The target is integrase: MAKSKMFLGHKNKTQWNVSLWINNDESLYRLAQDFIAANTNRNDAARHMMLFLEQTGQDKTPDGFKYSTTAIRAAMVGM

The starting binder is a nanobody, numbered sequentially along its chain: QVQLQESGGGLVQPGGSLRLSCAASGYTADFFILNWVRQAPGEGREWVSGIFGDTGTKYYADSVKGRFTIARDNVKNTLYLLMDSLKSDDTAVYYCARVEIIRDRGSLIAYWGQGTQVTVSS

Predicted complex (target, then binder):
Amino acid sequence: MAKSKMFLGHKNKTQWNVSLWINNDESLYRLAQDFIAANTNRNDAARHMMLFLEQTGQDKTPDGFKYSTTAIRAAMVGM
Amino acid sequence: QVQLQESGGGLVQPGGSLRLSCAASGYTADFFILNWVRQAPGEGREWVSGIFGDTGTKYYADSVKGRFTIARDNVKNTLYLLMDSLKSDDTAVYYCARVEIIRDRGSLIAYWGQGTQVTVSS
């Protein structure tokens, strides 16, 4: 039975790294804020941002962790 | 129908400058992002820069920050990429892309131009 383990306050390494980059890189932070503003809820904002990143070839953080809607949504909490 | 056509590519020496243009027609959506994306031979697509259509907020990849400038002329309906201090690593086909965010559909549509070649020769 596999158990989830928190990694530096996050559900996993991917959510940690995605949150690190989105919250500390100026372009990603502003992009996330613009997606939040363009949508009525965080789920849609995260999904649209994920699709945008995928369509534009930006599928991984600079540290090589793959973006996902779930990880982006987690990073958007509190924005 | 959204139509995008890039121009302004060419051969340039390292340290040189180019201005790319993307002529656009057929815009209908309220929310969209205009983008430059490049692809070097044998590599995946690399996003270069974007601008939100309604806010005008500009975004740059770290690899081009400080060297490239994205701009939009709303009168001419033209997107520009001003490229300074060009390096051999900037050699690629540059695509203009319009990404539309469709309110209340939960979908995103991307339109791409045909690309313009930029070659920075050593």

All structures and outcomes here are computed predictions, not measurements from an assay.

Suppose the binder carries V99->A in CDR3. Would it bind more poorly? Yes, it is predicted to, so the starting design remains the running best. V99 rests against target F52, whereas the alanine variant cannot be placed reliably on the target. The shorter side chain probably leaves that aromatic ring less well covered.

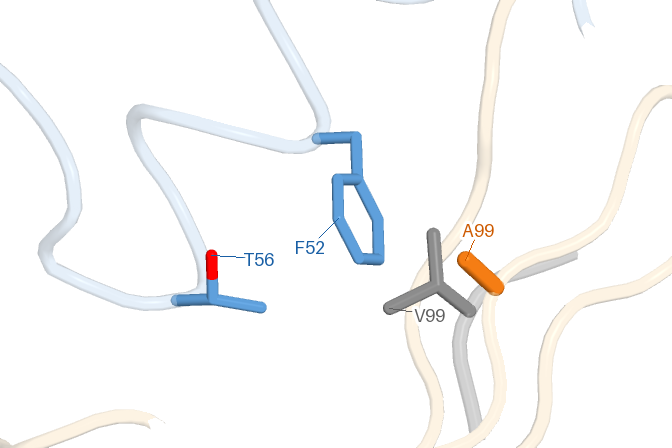
V99->A near target F52 and T56, with the old side chain gray, the new one orange and target residues blue. Dashes in these pictures mark polar contacts in a single prediction; some don't hold up in repeat predictions, and the text doesn't count them.

With V99->R and A110->L in CDR3, does the binder become less sticky? Yes, far less in the prediction, and both are dropped. Originally V99 meets target F52 and A110 grazes target Q55, but the variant has no dependable binding position. A charge in a nonpolar spot, or extra bulk at either site, could be responsible.

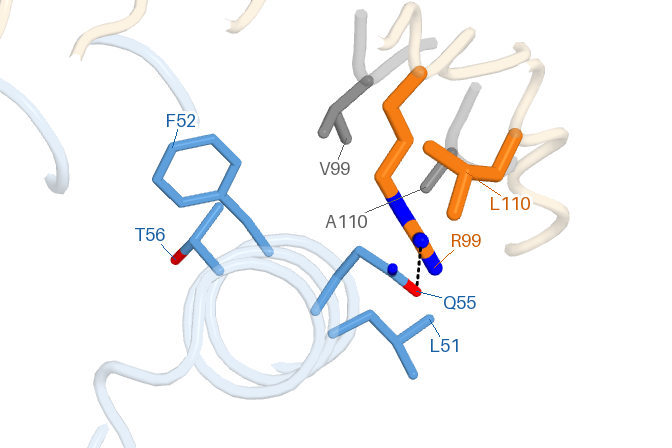
V99->R and A110->L with target L51, F52, Q55 and T56.

How do I33->L and N35->L in CDR1, together with G106->R in CDR3, affect affinity? Predicted affinity falls sharply, and the starting design stays. Binder I33 and N35 both lie against target F52, I33 also meets target F35, and the G106 backbone hydrogen-bonds to target R47. The variant's placement is too uncertain to show which contacts suffer.

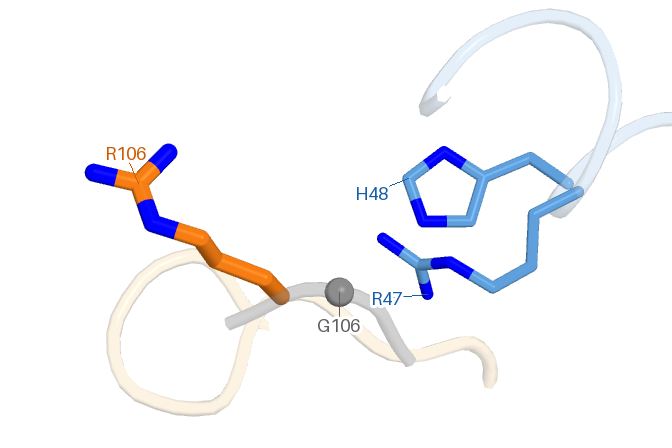
G106->R near target R47 and H48, with the variant laid onto the earlier design's pose.

Does binding survive T57->N and K58->T in CDR2 intact? Yes, it is predicted to improve, and this becomes the running best. T57 leans on target R30, whereas N57 hydrogen-bonds to target D34, whose carboxylate suits an amide donor. Binder position 58, previously without a lasting contact, gains a backbone hydrogen bond to target R30. Binder D62 also no longer sits near the like-charged target D25. This trial cannot divide the credit between the mutations.

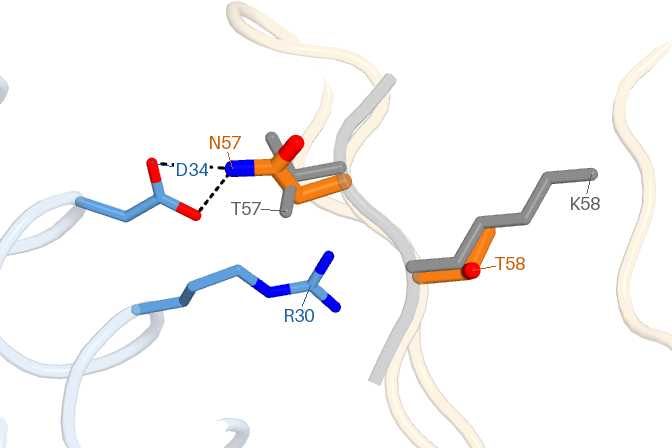
T57->N and K58->T with target R30 and D34.

Should you worry that T55->S in CDR2 might wreck binding? No, it is predicted to leave binding about the same, and the running best keeps T55. Both side chains offer a hydroxyl that hydrogen-bonds to target D34, so threonine's extra methyl seems to matter little.

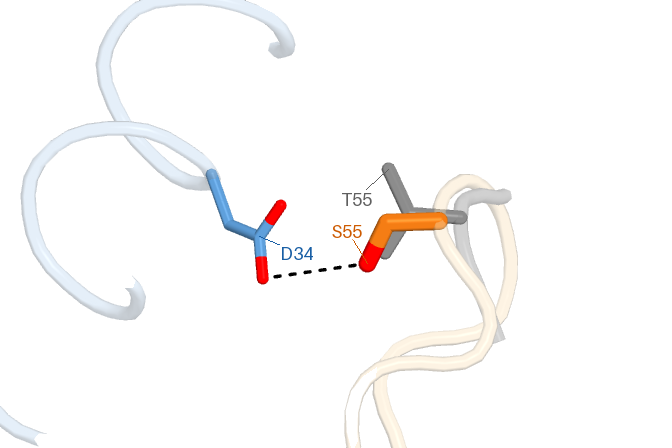
T55->S beside target D34.

Suppose S107->T is present in CDR3. Would this be a poorer binder? Yes, the prediction is poorer, so S107 stays. Its backbone hydrogen-bonds to target H48, while threonine makes no lasting contact, and binder D62 is again near target D25. The branched side chain may shift the loop in this particular design.

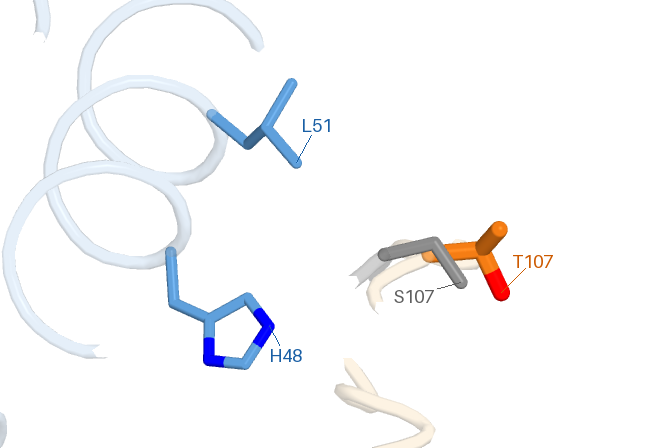
S107->T near target H48 and L51.

Does the binder become less sticky with I33->L in CDR1 and Y59->H in CDR2? Yes, it is modelled as much less sticky, and neither is kept. L33 still meets target F52 but loses target F35. H59 keeps the hydrogen bond to target D34, yet lacks tyrosine's contact with target S27 and its hydrogen bonds to the backbone of target R30 and L31. Binder T55 also loses its bond to D34. New contacts from binder V37 and K65 apparently do not compensate.

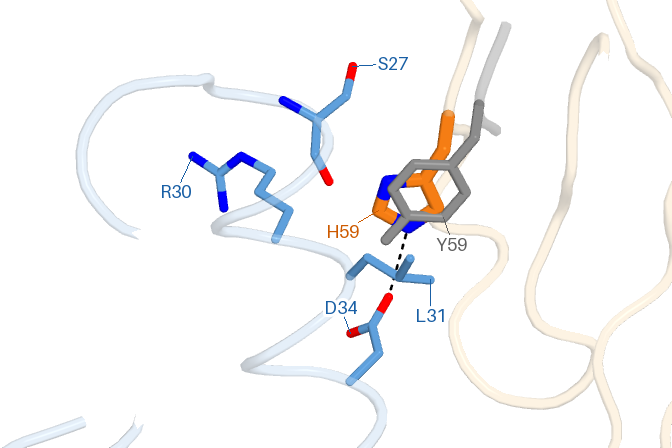
Y59->H with target S27, R30, L31 and D34.

What does F31->N in CDR1 do to affinity? There is no discernible predicted effect, and binder F31 stays. Its ring rests on target A38, which asparagine only brushes, but binder F52 now reaches A38 and may make up the difference.

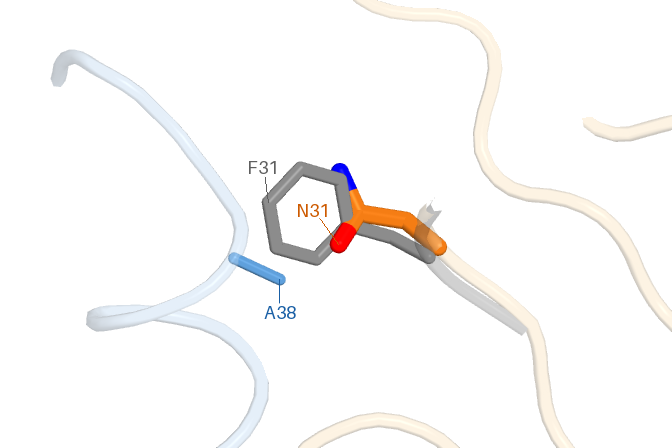
F31->N beside target A38.

Does binding come through T58->Y in CDR2 intact? Yes, it is predicted to hold about level, so the running best is unchanged. Tyrosine finds no steady partner, and the backbone hydrogen bond to target R30 disappears, as does the one from binder S107 to target H48. Neither bond seems essential, although binder F52 gains a contact with target A38 that may offset them.

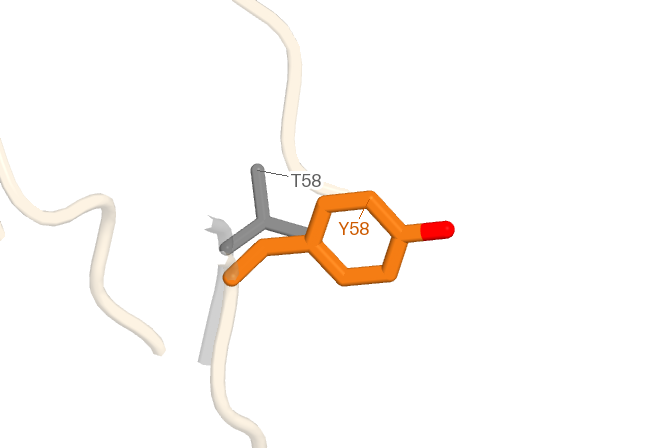
T58->Y, with no target residue close enough to be drawn.

Is there reason to fear that T55->S in CDR2, with R105->L and G106->N in CDR3, will spoil binding? No, they are expected to enhance it, and all three enter the running best. S55 keeps the hydrogen bond to target D34, and binder position 105 has no steady contact before or after. Position 106 trades a backbone hydrogen bond to target R47 for asparagine's bond to target H48. Since T55->S alone is neutral, the CDR3 pair is the likelier source of the gain.

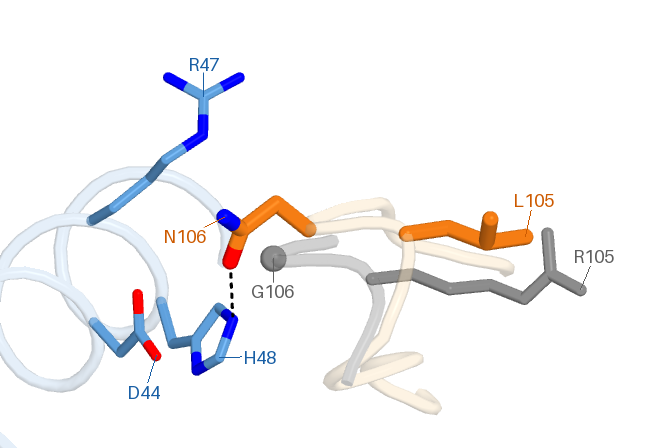
G106->N and R105->L with target D44, R47 and H48.

Suppose the binder has D54->G in CDR2 and S107->G in CDR3. Would it bind more poorly? Yes, far more poorly by prediction, and both are discarded. Neither original residue holds the target steadily in the running best, and G107 only skims target H48. Elsewhere, binder T58 and N106 lose their hydrogen bonds to target R30 and H48, respectively. Glycine may loosen the loops that position those neighbours.

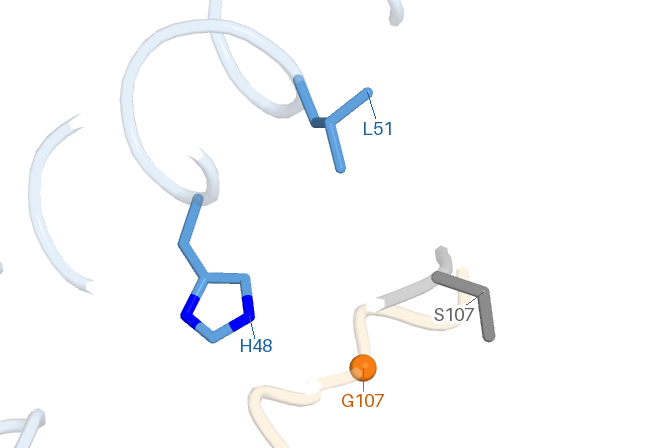
S107->G near target H48 and L51.

With F31->L in CDR1 and S55->G in CDR2, is the binder less sticky? Yes, it is computed to be, so the running best stands. Leucine replaces the ring's contact on target A38 with glancing touches of target A38, N39 and H48. Glycine has no hydroxyl for target D34, and binder T58 and Y59 lose hydrogen bonds around target R30 and L31. A weakened CDR2 network is a plausible cause, though the leucine may contribute.

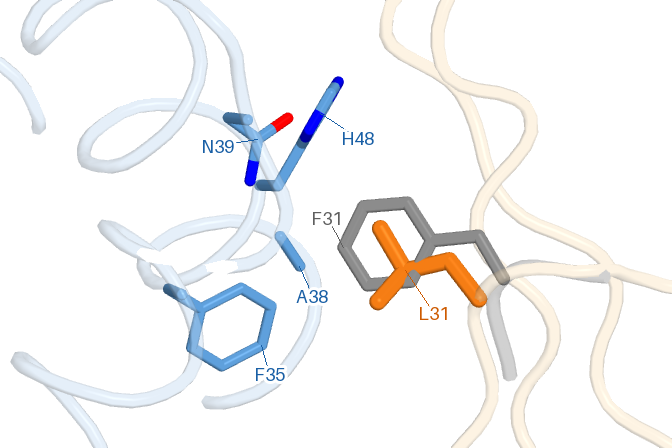
F31->L with target F35, A38, N39 and H48.

How does affinity respond to F31->Y in CDR1? Predicted affinity hardly moves, and the mutation is not carried forward. Either ring lies against target A38, and the added hydroxyl finds no evident partner.

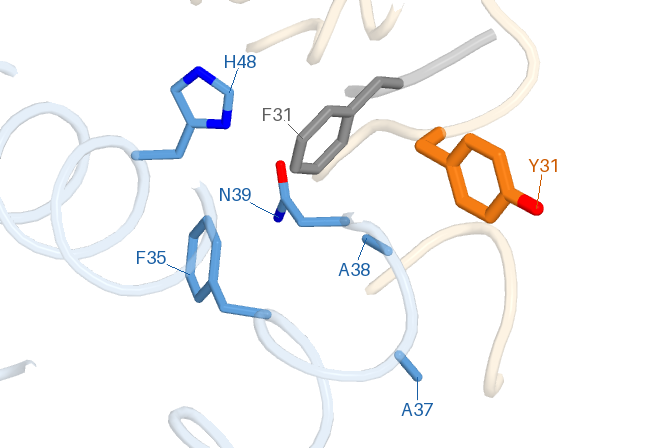
F31->Y with target F35, A37, A38, N39 and H48.

Does binding survive F31->M, N57->D and N106->G, one in each CDR? No, it is predicted to weaken greatly, and none is kept. Methionine meets target F35 and H48 in place of A38. D57 forms a salt bridge with target R30, but replaces the hydrogen bond to target D34 with a nearby like charge. G106 gives up the hydrogen bond to target H48. Repulsion and lost bonds may together outweigh the salt bridge.

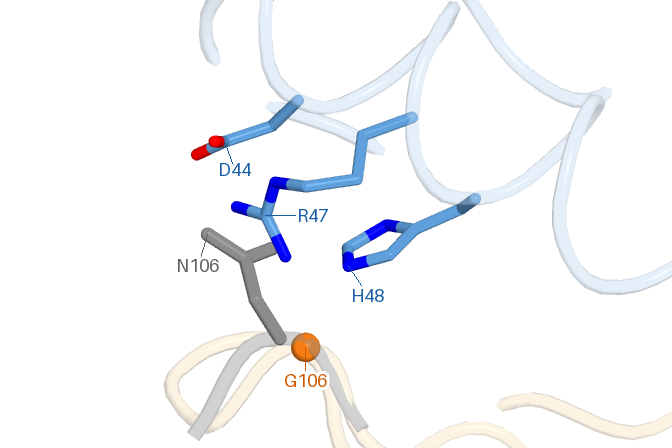
N106->G with target D44, R47 and H48.

Should you be concerned about F52->L and D54->Y in CDR2 with L108->H in CDR3? Yes, binding is predicted to worsen severely, and the running best stays. Binder F52 nestles among target L31, D34, F35 and A38, binder L108 covers target L51 and F52, and binder D54 has no steady partner. No trustworthy arrangement emerges for the variant, so damage to those largely nonpolar contacts is only an inference.

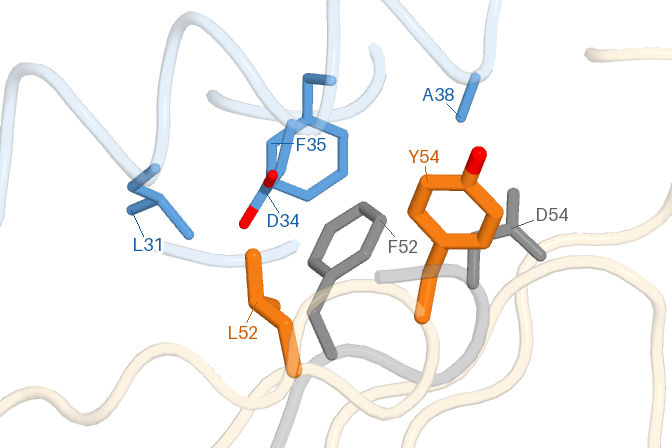
F52->L and D54->Y with target L31, D34, F35 and A38.

Suppose I33->V in CDR1 comes with S107->V in CDR3. Would the binder be poorer? Yes, much poorer as modelled, and both are set aside. V33 keeps target F52 but loses target F35, just as leucine does, suggesting that isoleucine's shape is what spans the rings. V107 only brushes target H48, where serine has no lasting contact, and binder T58 loses its backbone bond to target R30. Either mutation could contribute.

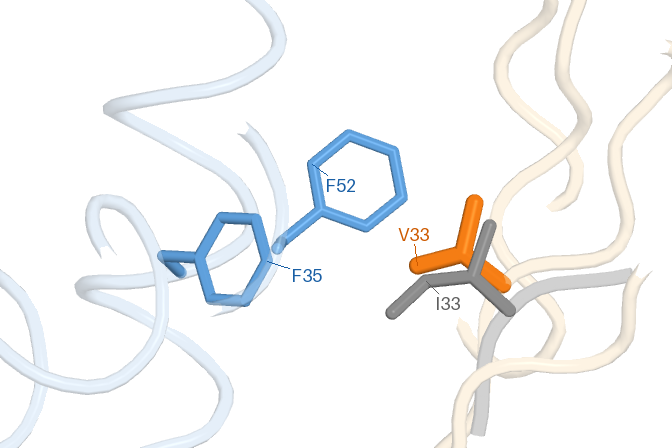
I33->V with target F35 and F52.

What is the effect of D54->S in CDR2 on affinity? Predicted affinity increases, making this the running best. Neither residue contacts the target steadily, so the contacts do not explain the gain. Removing a negative charge from the loop facing target D34 might help.

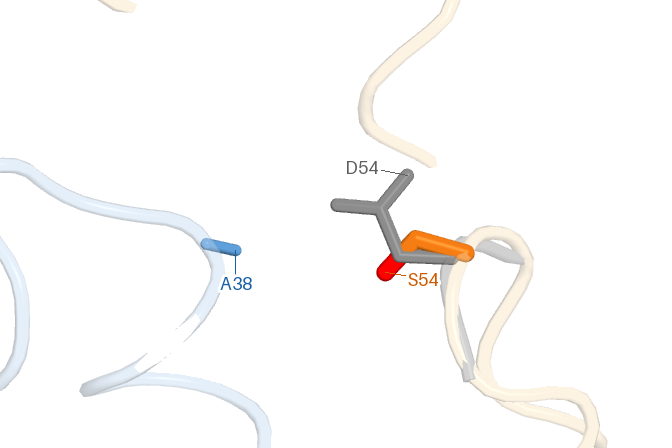
D54->S near target A38.

Does binding withstand F31->Y in CDR1 together with S107->T in CDR3? Yes, it is predicted to stay about the same, and neither is adopted. Binder F31 by now touches target F35, A38, N39 and H48, while tyrosine keeps only A38. Where S107 grazes target L51, T107 makes a backbone hydrogen bond to target H48, and neighbouring CDR3 contacts rearrange. Gains and losses may cancel, and the earlier cost of S107->T appears to depend on its surroundings.

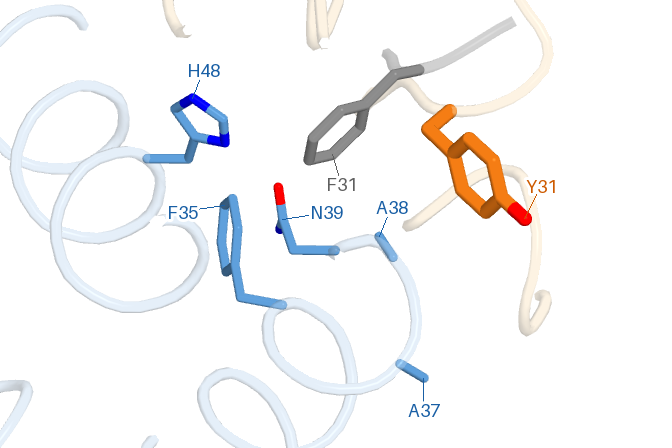
F31->Y alongside target F35, A37, A38, N39 and H48.

Should you worry about what N57->T in CDR2 does to binding? Yes, it is predicted to become far worse, so N57 stays. Threonine still touches target R30 and hydrogen-bonds to target D34, but no longer lies snugly against D34. Binder Y59 loses its bonds to the target backbone, binder F52 leaves target L31, and binder D62 nears target D25. Despite new hydrogen bonds elsewhere, the variant seems to lack the seating of CDR2 that asparagine supports.

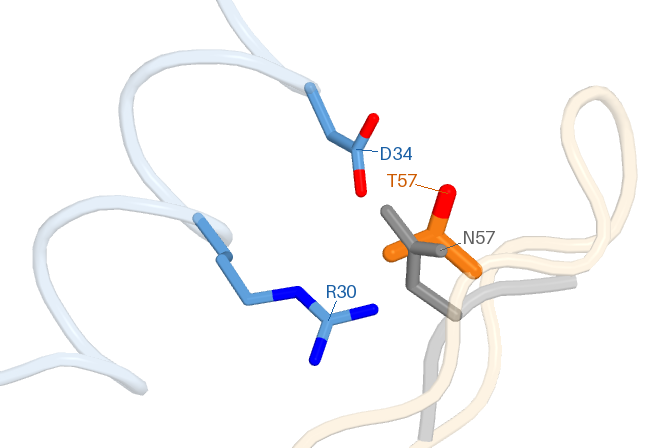
N57->T with target R30 and D34.

The overall best design carries D54->S, T55->S, T57->N, K58->T, R105->L and G106->N, and is predicted to bind far better than the start, with a confidently modelled interface: QVQLQESGGGLVQPGGSLRLSCAASGYTADFFILNWVRQAPGEGREWVSGIFGSSGNTYYADSVKGRFTIARDNVKNTLYLLMDSLKSDDTAVYYCARVEIIRDLNSLIAYWGQGTQVTVSS

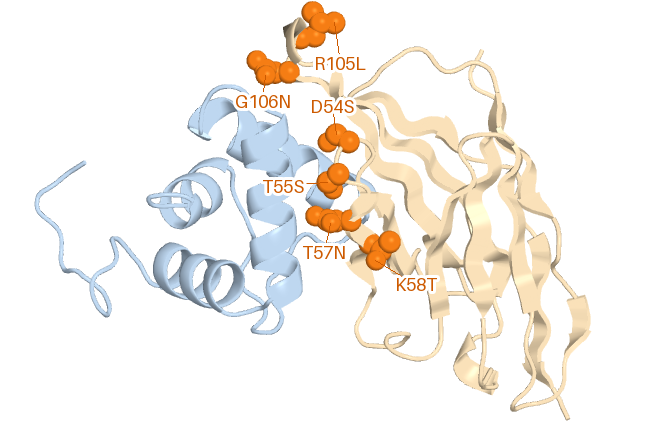
The whole final complex, with the target pale blue, the binder pale orange and side chains that differ from the start as orange spheres.

What, then, does this target want from a binder? The predictions favor neutral hydrogen-bond donors around target D34: serine or threonine at binder position 55, asparagine at 57, and tyrosine at 59, which also reaches the backbone of target R30 and L31. N57 has the clearest support, because reverting it alone is so costly.

They also favor a close nonpolar fit over target L31, F35, L51 and F52, supplied by binder I33, F52, V99, I101 and L108. Of these, only V99 is tested alone, and I101 is never changed. Beside that patch, the favored design uses the amide of binder N106 to engage target R47 and H48, while framework W47 rests on target T56 and Q58. Serine is preferred to aspartate at binder position 54, and positions 31 and 58 tolerate some variety.

The predictions argue against shrinking binder V99 or putting threonine at 57. Less certainly, since these mutations come in groups, they discourage charge at 57 or 99, reshaping I33, replacing binder F52, Y59 or L108, and placing glycine at 54, 55, 106 or 107.